Q: How does a binder grip a site where polar side chains and exposed backbone, both readily satisfied by water, lie among aromatic rings? The target is a heme-degrading domain-containing protein from the Terrabacteria group, and the binder is a nanobody.

Target sequence: MEQFVIDRAFIDRVTYALSLSAKHNVIGYELFLYGKTLLYYCDINLSIDKASWIERKRNSCIQFENSTLDLNIKNKGDLSEFYDKYGLNTEHYCLTPGSVPIFNEHNHCVGALTITGLTPEDDHRMALKVLGIEGGL

Starting nanobody: DVQLQASGGGSVQAGGSLRLSCVASQNIEDFLMMGWYRQVPGSQRERVALIGRRLAQYAGSVEGRFTISRDNAKNSIYLQMNNLKPEDSAVYYCRAADDDVYWGQGTQVTVSS

The two are predicted to dock like this:
């Protein structure tokens, strides 16, 4: 699992990579760290329904400390049972890919990077690419 | 084995308040989700309130009246129930989930009109 030193340089790198991604794509994103949204963006051309996925993807990613892609794959055959097991309200949670957890150097999940606006799988790959995690393609 | 001990039930008049407590035998930070379900005889248990790592969730029928909270130092969760109504009468169960699901024994809440 990729770990990060969460400092000013990390924030600057992620901010820059997000700005490049948003220049070339119609997306929305959120950088959520230590209980706070540090960066939030919605392209003016992004539909409102696509922007609405950010909170739900992030909530699931944080709750289970795993990407929503991995959660989706692991539970694809029985999503209803998974939601019931943890009592998840689908108004606040989803397993749609596009949110990736951020682990600090002590292996604690301290946040998530969330992308919306592309295909779910491409949202996930873009989040990995922004964080510099191998397999972001 | 995980033990969940629920307490704080009782009888009250409509409009009254009760506070339920649930003490776990292990560190509650190890659970992915904790909360309260309730059951009226002849019905399925229904979700009342759950608390995860960051978010609390409520059944629509109790939102604004009930508040779930946690105290990690006491290995406990609580349900503050205000403005109680006769339809809140039920057995209330504490529930926790990690890879498995655990239930406490119930505590009876009875609300008279």
């Amino acid at each position: 699992m990729e770990q990060f030193v969460i400092d000013r340089a990390f924030i600057d790198r992620v901010t820059y990579a997000l700005s490049l991604s948003a220049k070339h794509n119609v997306i929305g994103y959120e950088l959520f760290l230590y209980g706070k949204t540090l960066l939030y963006y919605c392209d003016i051309n992004l539909s409102i329904d696509k922007a609405s996925w950010i909170e739900r993807k992030r909530n699931s990613c944080i709750q289970f400390e795993n990407s929503t892609l991995d959660l989706n794959i692991k539970n694809k055959g029985d999503l209803s049972e998974f939601y019931d097991k943890y009592g998840l309200n689908t108004e606040h949670y989803c397993l749609t890919p596009g949110s990736v957890p951020i682990f600090n150097e002590h292996n604690h999940c301290v946040g998530a990077l969330t992308i919306t606006g592309l295909t779910p799988e491409d949202d996930h790959r873009m989040a990995l690419k922004v964080l510099g995690i191998e397999g972001g393609l | 084995d995980v033990q969940l001990q629920a307490s704080g039930g009782g009888s009250v008049q409509a409009g009254g308040s009760l506070r339920l407590s649930c003490v776990a035998s292990q560190n509650i930070e190890d659970f992915l989700m904790m909360g309260w379900y309730r059951q009226v005889p002849g019905s399925q248990r229904e979700r009342v309130a759950l608390i995860g790592r960051r978010l609390a969730q409520y059944a629509g029928s109790v939102e604004g009246r009930f508040t779930i909270s946690r105290d990690n130092a006491k290995n406990s969760i609580y349900l503050q129930m205000n403005n109680l109504k006769p339809e809140d009468s039920a057995v209330y169960y504490c529930r926790a989930a990690d890879d498995d699901v655990y239930w406490g024994q119930g505590t009876q809440v009875t609300v008279s009109s």

A: It has to cover nonpolar surface while replacing the hydrogen bonds that water supplied. All structures and binding effects discussed here are predictions, not measurements. Numbering runs sequentially along each chain, without an antibody scheme.

Q: The first variant is R54->S/Q57->E, in CDR2. R54 rests against target F32 and I62, while Q57 touches target Y93 and hydrogen-bonds to the backbone of N89. Would predicted binding be unaffected?

A: No, predicted binding rises, making this the running best. E57 hydrogen-bonds to target H92 and still touches Y93, and the backbones of binder S54 and L55 bond to target Q63. A carboxylate may suit the histidine, but neither swap is tested alone.

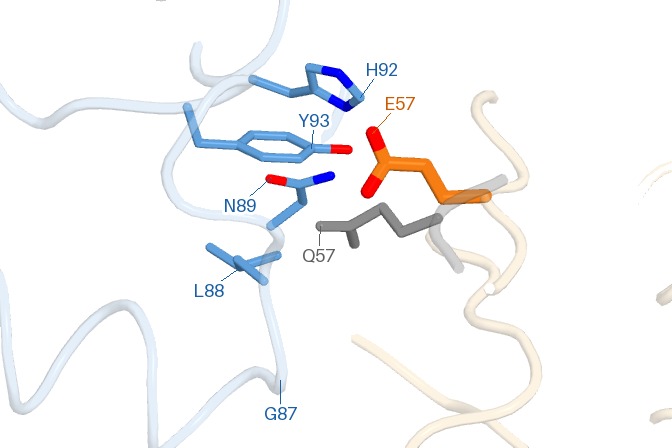
Q57->E near target N89, H92 and Y93, with the old side chain gray, the new one orange and target residues blue. Only one of the repeated predictions is pictured each time, with dashes for its possible hydrogen bonds; the text goes by what most predictions agree on, which may be fewer bonds.

Q: Binder L32, in CDR1, lies against target F64 and Y86, and S54's backbone bonds to target Q63. Relative to the running best, would L32->I/S54->E be expected to raise or lower binding?

A: Lower it, most likely. No reliable bound arrangement emerges, so contacts cannot explain the predicted loss.

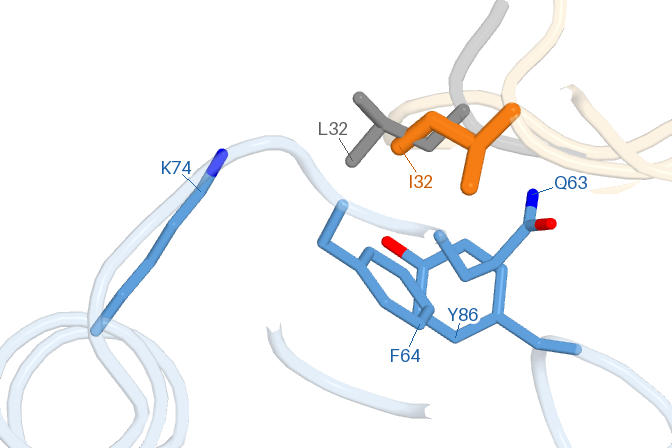
L32->I beside target Q63, F64 and Y86.

Q: R53, in CDR2, forms a salt bridge with target E65 and bonds to Q63. R95, in CDR3, bonds to the target backbone at D84 and K85. How does R53->N/R95->S affect the bound state?

A: It is predicted to be greatly destabilised, and the nanobody cannot be placed with confidence. The shorter side chains may fail to reach their partners.

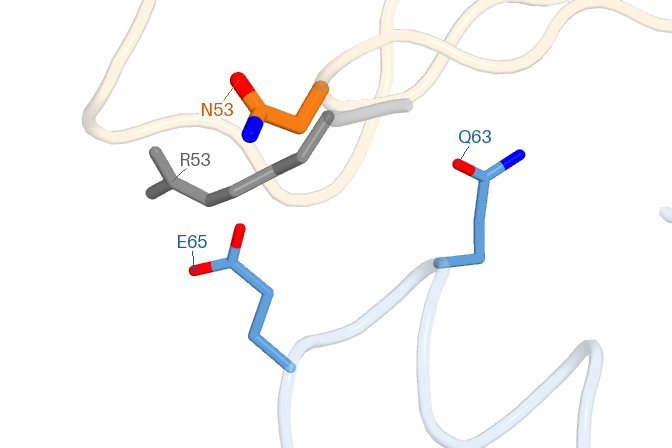
R53->N near target Q63 and E65, with the variant laid onto the earlier pose.

Q: What does L55->Y/E57->Y/A97->P do to modelled affinity? In CDR2, L55 contacts target N59, I62 and Q63, and E57 meets target H92 and Y93. In CDR3, A97 touches target Y86.

A: It sharply reduces predicted affinity, leaving the binding geometry uncertain. The added rings could crowd the interface, or proline could distort CDR3.

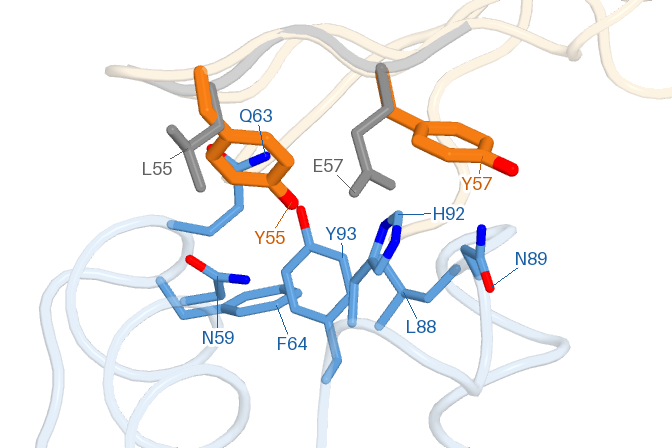
L55->Y/E57->Y near target N59, Q63, H92 and Y93, superimposed on the earlier pose.

Q: Is it true that R95->Y, replacing the arginine that bonds to the backbone of target D84 and K85, would leave predicted binding unchanged?

A: No, computed binding improves, and the swap is carried forward. Y95 keeps only the bond to target K85's backbone. Tyrosine may provide it at a lower cost in shedding water, and without bringing positive charge near a lysine.

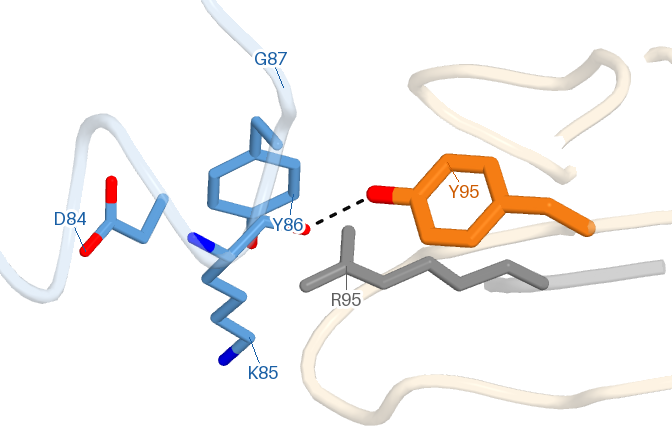
R95->Y beside target D84, K85, Y86 and G87.

Q: Would E29->L/S54->R be expected to raise or lower binding? E29, in CDR1, has no lasting target contact, and S54 now only grazes target I62 and Q63.

A: Raise it, most likely, and both swaps join the running best. L29 makes no steady contact either, while the restored R54 lies against target F32 and I62. That packing may outweigh repulsion from nearby target R58, though an indirect contribution from L29 is possible.

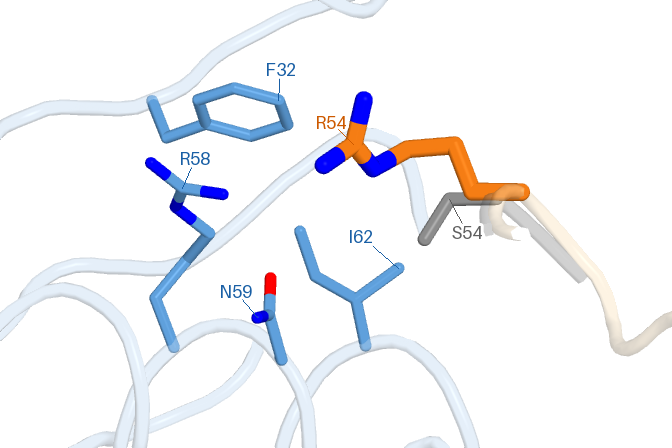
S54->R among target F32, R58, N59 and I62.

Q: How would you characterise the impact of R53->K/Y95->R? R53 engages target Q63 and E65, and Y95 bonds to target K85's backbone.

A: The modelled bound state is strongly destabilised. K53 still touches target E65 but loses the salt bridge and part of the hold on Q63, while R95 resumes its earlier backbone bonds. This pair alone cannot show which swap is responsible.

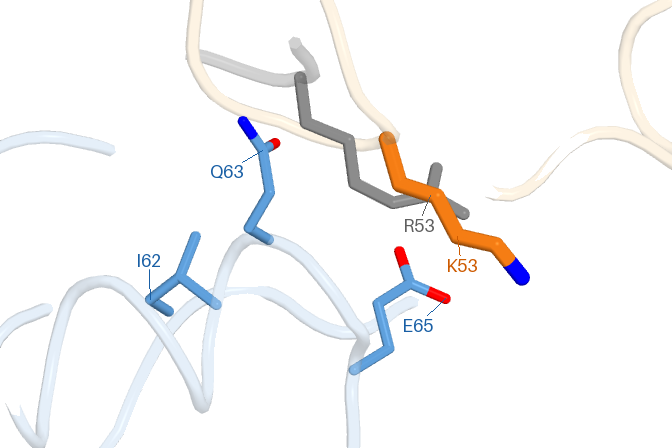
R53->K beside target I62, Q63 and E65.

Q: M33, in CDR1, leans on target Q63, and Y95 has its bond to target K85. What does M33->I/Y95->R do to computed affinity?

A: Expected affinity falls steeply. I33 reaches target Q63, F64 and Y86, but binder L32 and R53 each lose a hydrogen bond to Q63. The extra packing may come at the neighbours' expense.

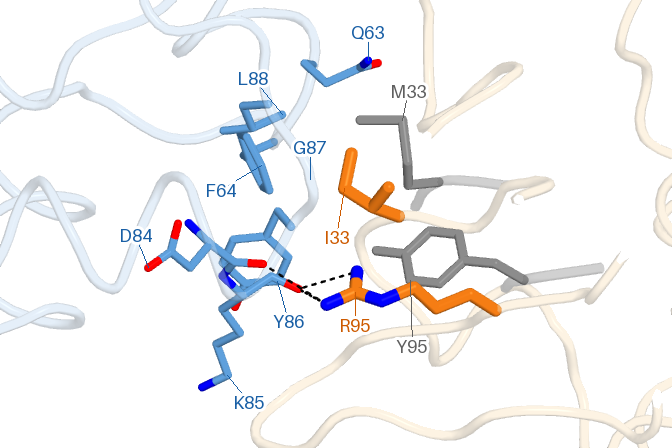
M33->I/Y95->R with target Q63, F64, D84, K85 and Y86.

Q: Would M33->I alone, changing that contact with target Q63, leave modelled binding unaffected?

A: No, predicted binding drops a long way. I33 only brushes target Q63 and Y86, and binder R53 loosens its hold on Q63. Flexible methionine probably fits where isoleucine, branched close to the backbone, does not.

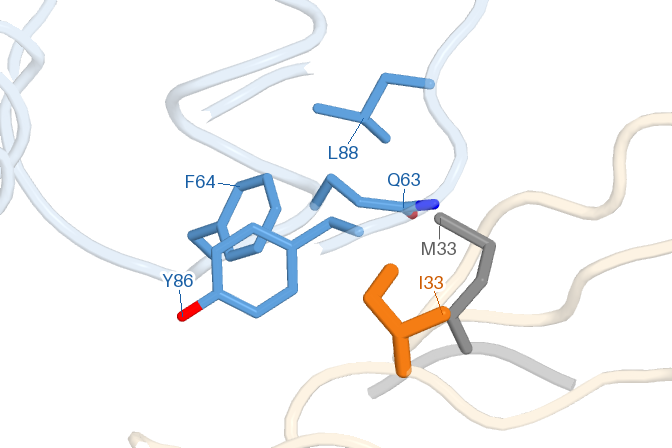
M33->I near target Q63, F64, Y86 and L88.

Q: And would Y95->R alone, replacing the tyrosine bonded to target K85, be expected to raise or lower binding?

A: It is predicted to lower it greatly. R95 bonds to the backbone of target D84 and K85, yet binder R53 loses its contacts with target Q63. Arginine here may shift how the whole nanobody sits.

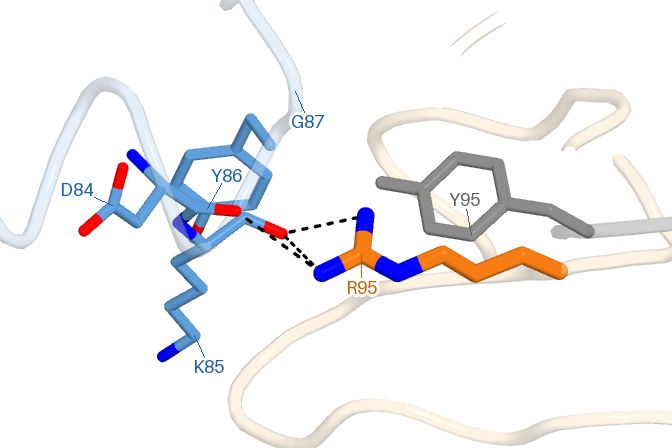
Y95->R beside target D84, K85 and Y86.

Q: What happens to the bound state with L32->K/Y95->R? L32 touches target F64 and Y86 and bonds through its backbone to Q63, while Y95 bonds to target K85.

A: It is heavily destabilised in the model. K32 still meets both target rings but loses the Q63 bond, and R95 again bonds to target D84 and K85. Since Y95->R is so costly alone, this says little about lysine.

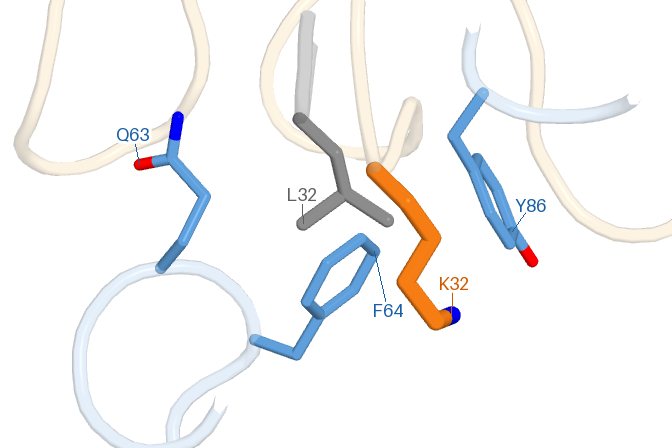
L32->K beside target Q63, F64 and Y86.

Q: E57 hydrogen-bonds to target H92 and sits against both H92 and Y93. What is E57->Y expected to do to affinity?

A: It reduces predicted affinity. Y57 touches target G87, N89 and Y93 and bonds to G87's backbone, but gives up H92. A smaller, acidic side chain seems to suit this loop better.

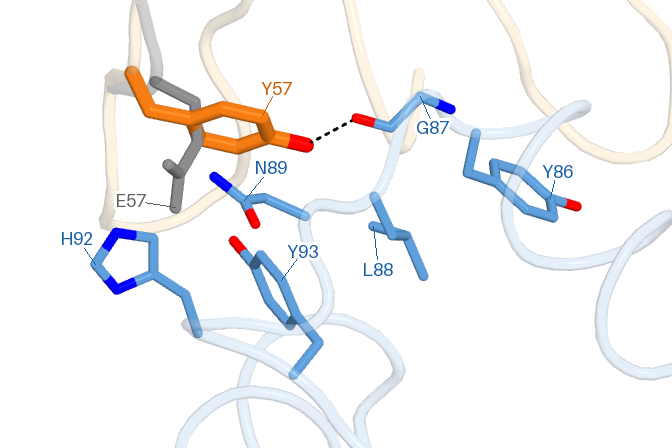
E57->Y among target G87, N89, H92 and Y93.

Q: Is M33->I/R53->K predicted to be neutral for binding? Both old residues contact target Q63, and R53 also pairs with target E65.

A: No, computed binding is far weaker. I33 meets target Q63, F64 and Y86, while K53 merely rests against target E65. The isoleucine, damaging by itself, could account for the loss.

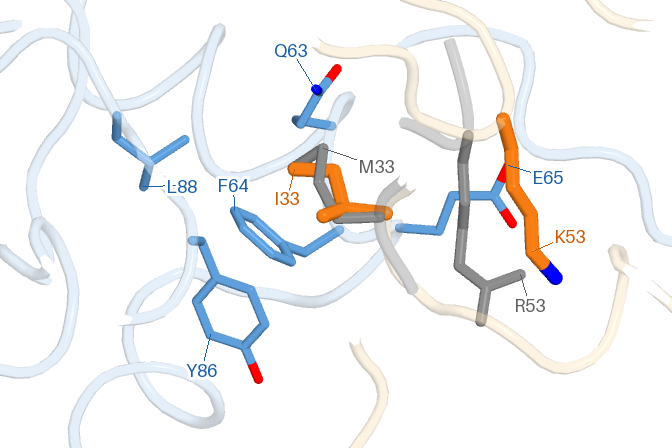
M33->I/R53->K near target Q63, F64, E65 and Y86, with the old binder laid onto the new pose.

Q: Would L32->F/R54->K/D99->Y be expected to strengthen or weaken binding? L32 contacts target Q63, F64 and Y86, R54 touches target F32 and I62, and the backbone of D99, in CDR3, bonds to target K85.

A: Most likely weaken it, and by a lot. The new phenylalanine and tyrosine preserve their predecessors' contacts. K54 keeps target I62 but trades target F32 for a bond to C109's backbone, and binder R53 loses part of its grip on target Q63. Those losses may matter, but no single swap can be blamed.

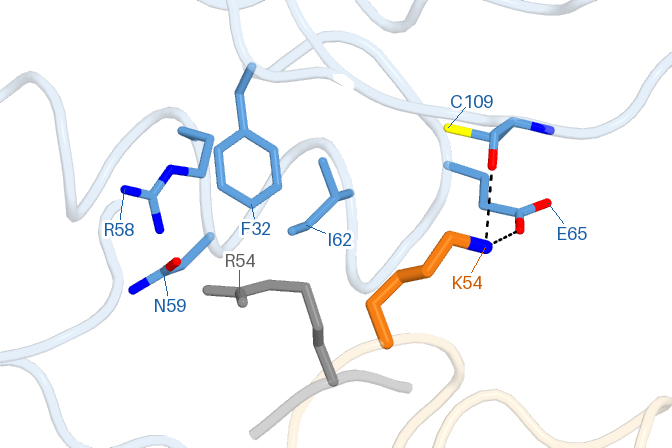
R54->K among target F32, R58, I62 and C109.

Q: How would L32->K/R53->K/A56->P affect the bound state? L32 meets target Q63, F64 and Y86, R53 holds target Q63 and E65, and A56, in CDR2, has no consistent contact.

A: It is predicted to be stabilised, and this becomes the running best. Both lysines keep their backbone bonds to target Q63. K32 touches target Y86, and K53 lies against target Q63 and E65 without a salt bridge. Binder R54 gains contacts with target N59 and Q63. P56 has no steady contact but might stiffen CDR2 in a useful shape, though the three effects cannot be separated.

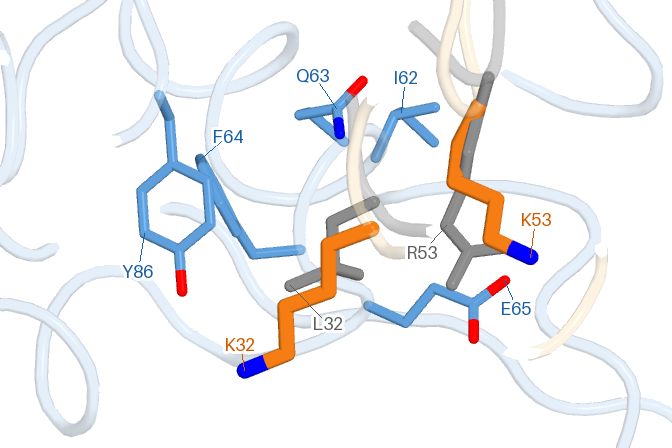
L32->K/R53->K near target Q63, F64, E65 and Y86.

Q: In CDR3, A97 nestles against target Y86, and D98's backbone bonds to the same residue. What does A97->M/D98->N do to modelled affinity?

A: Predicted affinity falls sharply, with no dependable bound structure. Methionine may be too large for alanine's space, although the lost charge could also matter.

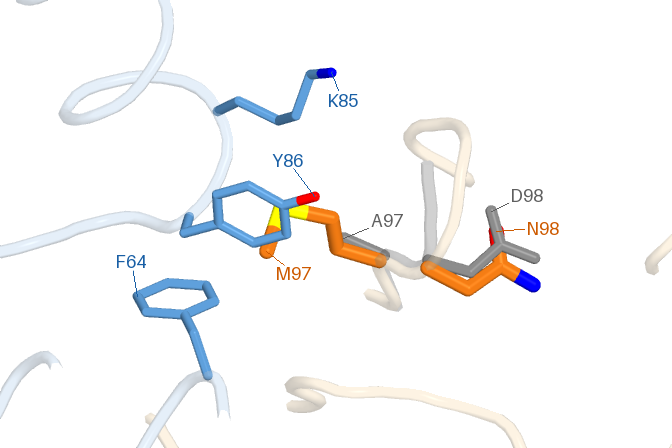
A97->M/D98->N near target F64, K85 and Y86, overlaid on the earlier pose.

Q: Which design comes out best overall?

A: The one carrying E29->L/L32->K/R53->K/A56->P/Q57->E/R95->Y, with R54 back as it began. It is predicted to bind far better than the starting nanobody, through a confidently modelled interface.

Final sequence: DVQLQASGGGSVQAGGSLRLSCVASQNILDFKMMGWYRQVPGSQRERVALIGKRLPEYAGSVEGRFTISRDNAKNSIYLQMNNLKPEDSAVYYCYAADDDVYWGQGTQVTVSS

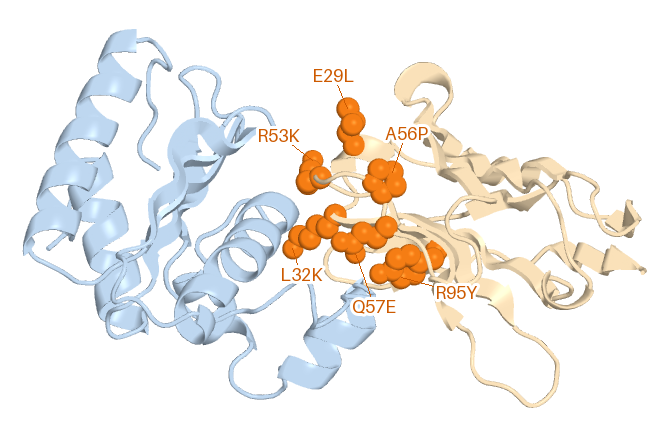
The whole final complex, with the target pale blue, the binder pale orange and side chains that differ from the start as orange spheres.

Q: What does this target want from a binder?

A: The predictions favor a close fit around target Q63, supplied by the backbones of binder positions 32 and 53 and the long side chains of M33, K53 and R54. Lysine serves at 32 and 53, at least alongside P56, so a salt bridge to target E65 appears dispensable. Along target K85 to G87, they favor hydrogen bonds to the backbone from binder Y95 and framework R47, supported by packing from L50, A97 and V101 and by the backbones of D98 and D99.

The clearest predicted preferences come from single swaps in the binder: flexible methionine over isoleucine at 33, glutamate over tyrosine at 57 beside target H92 and Y93, and neutral tyrosine over arginine at 95. Combined swaps argue more tentatively against shortening 53 or replacing the small A97. Added contacts are not favored for their own sake, especially when the hold on target Q63 loosens in exchange.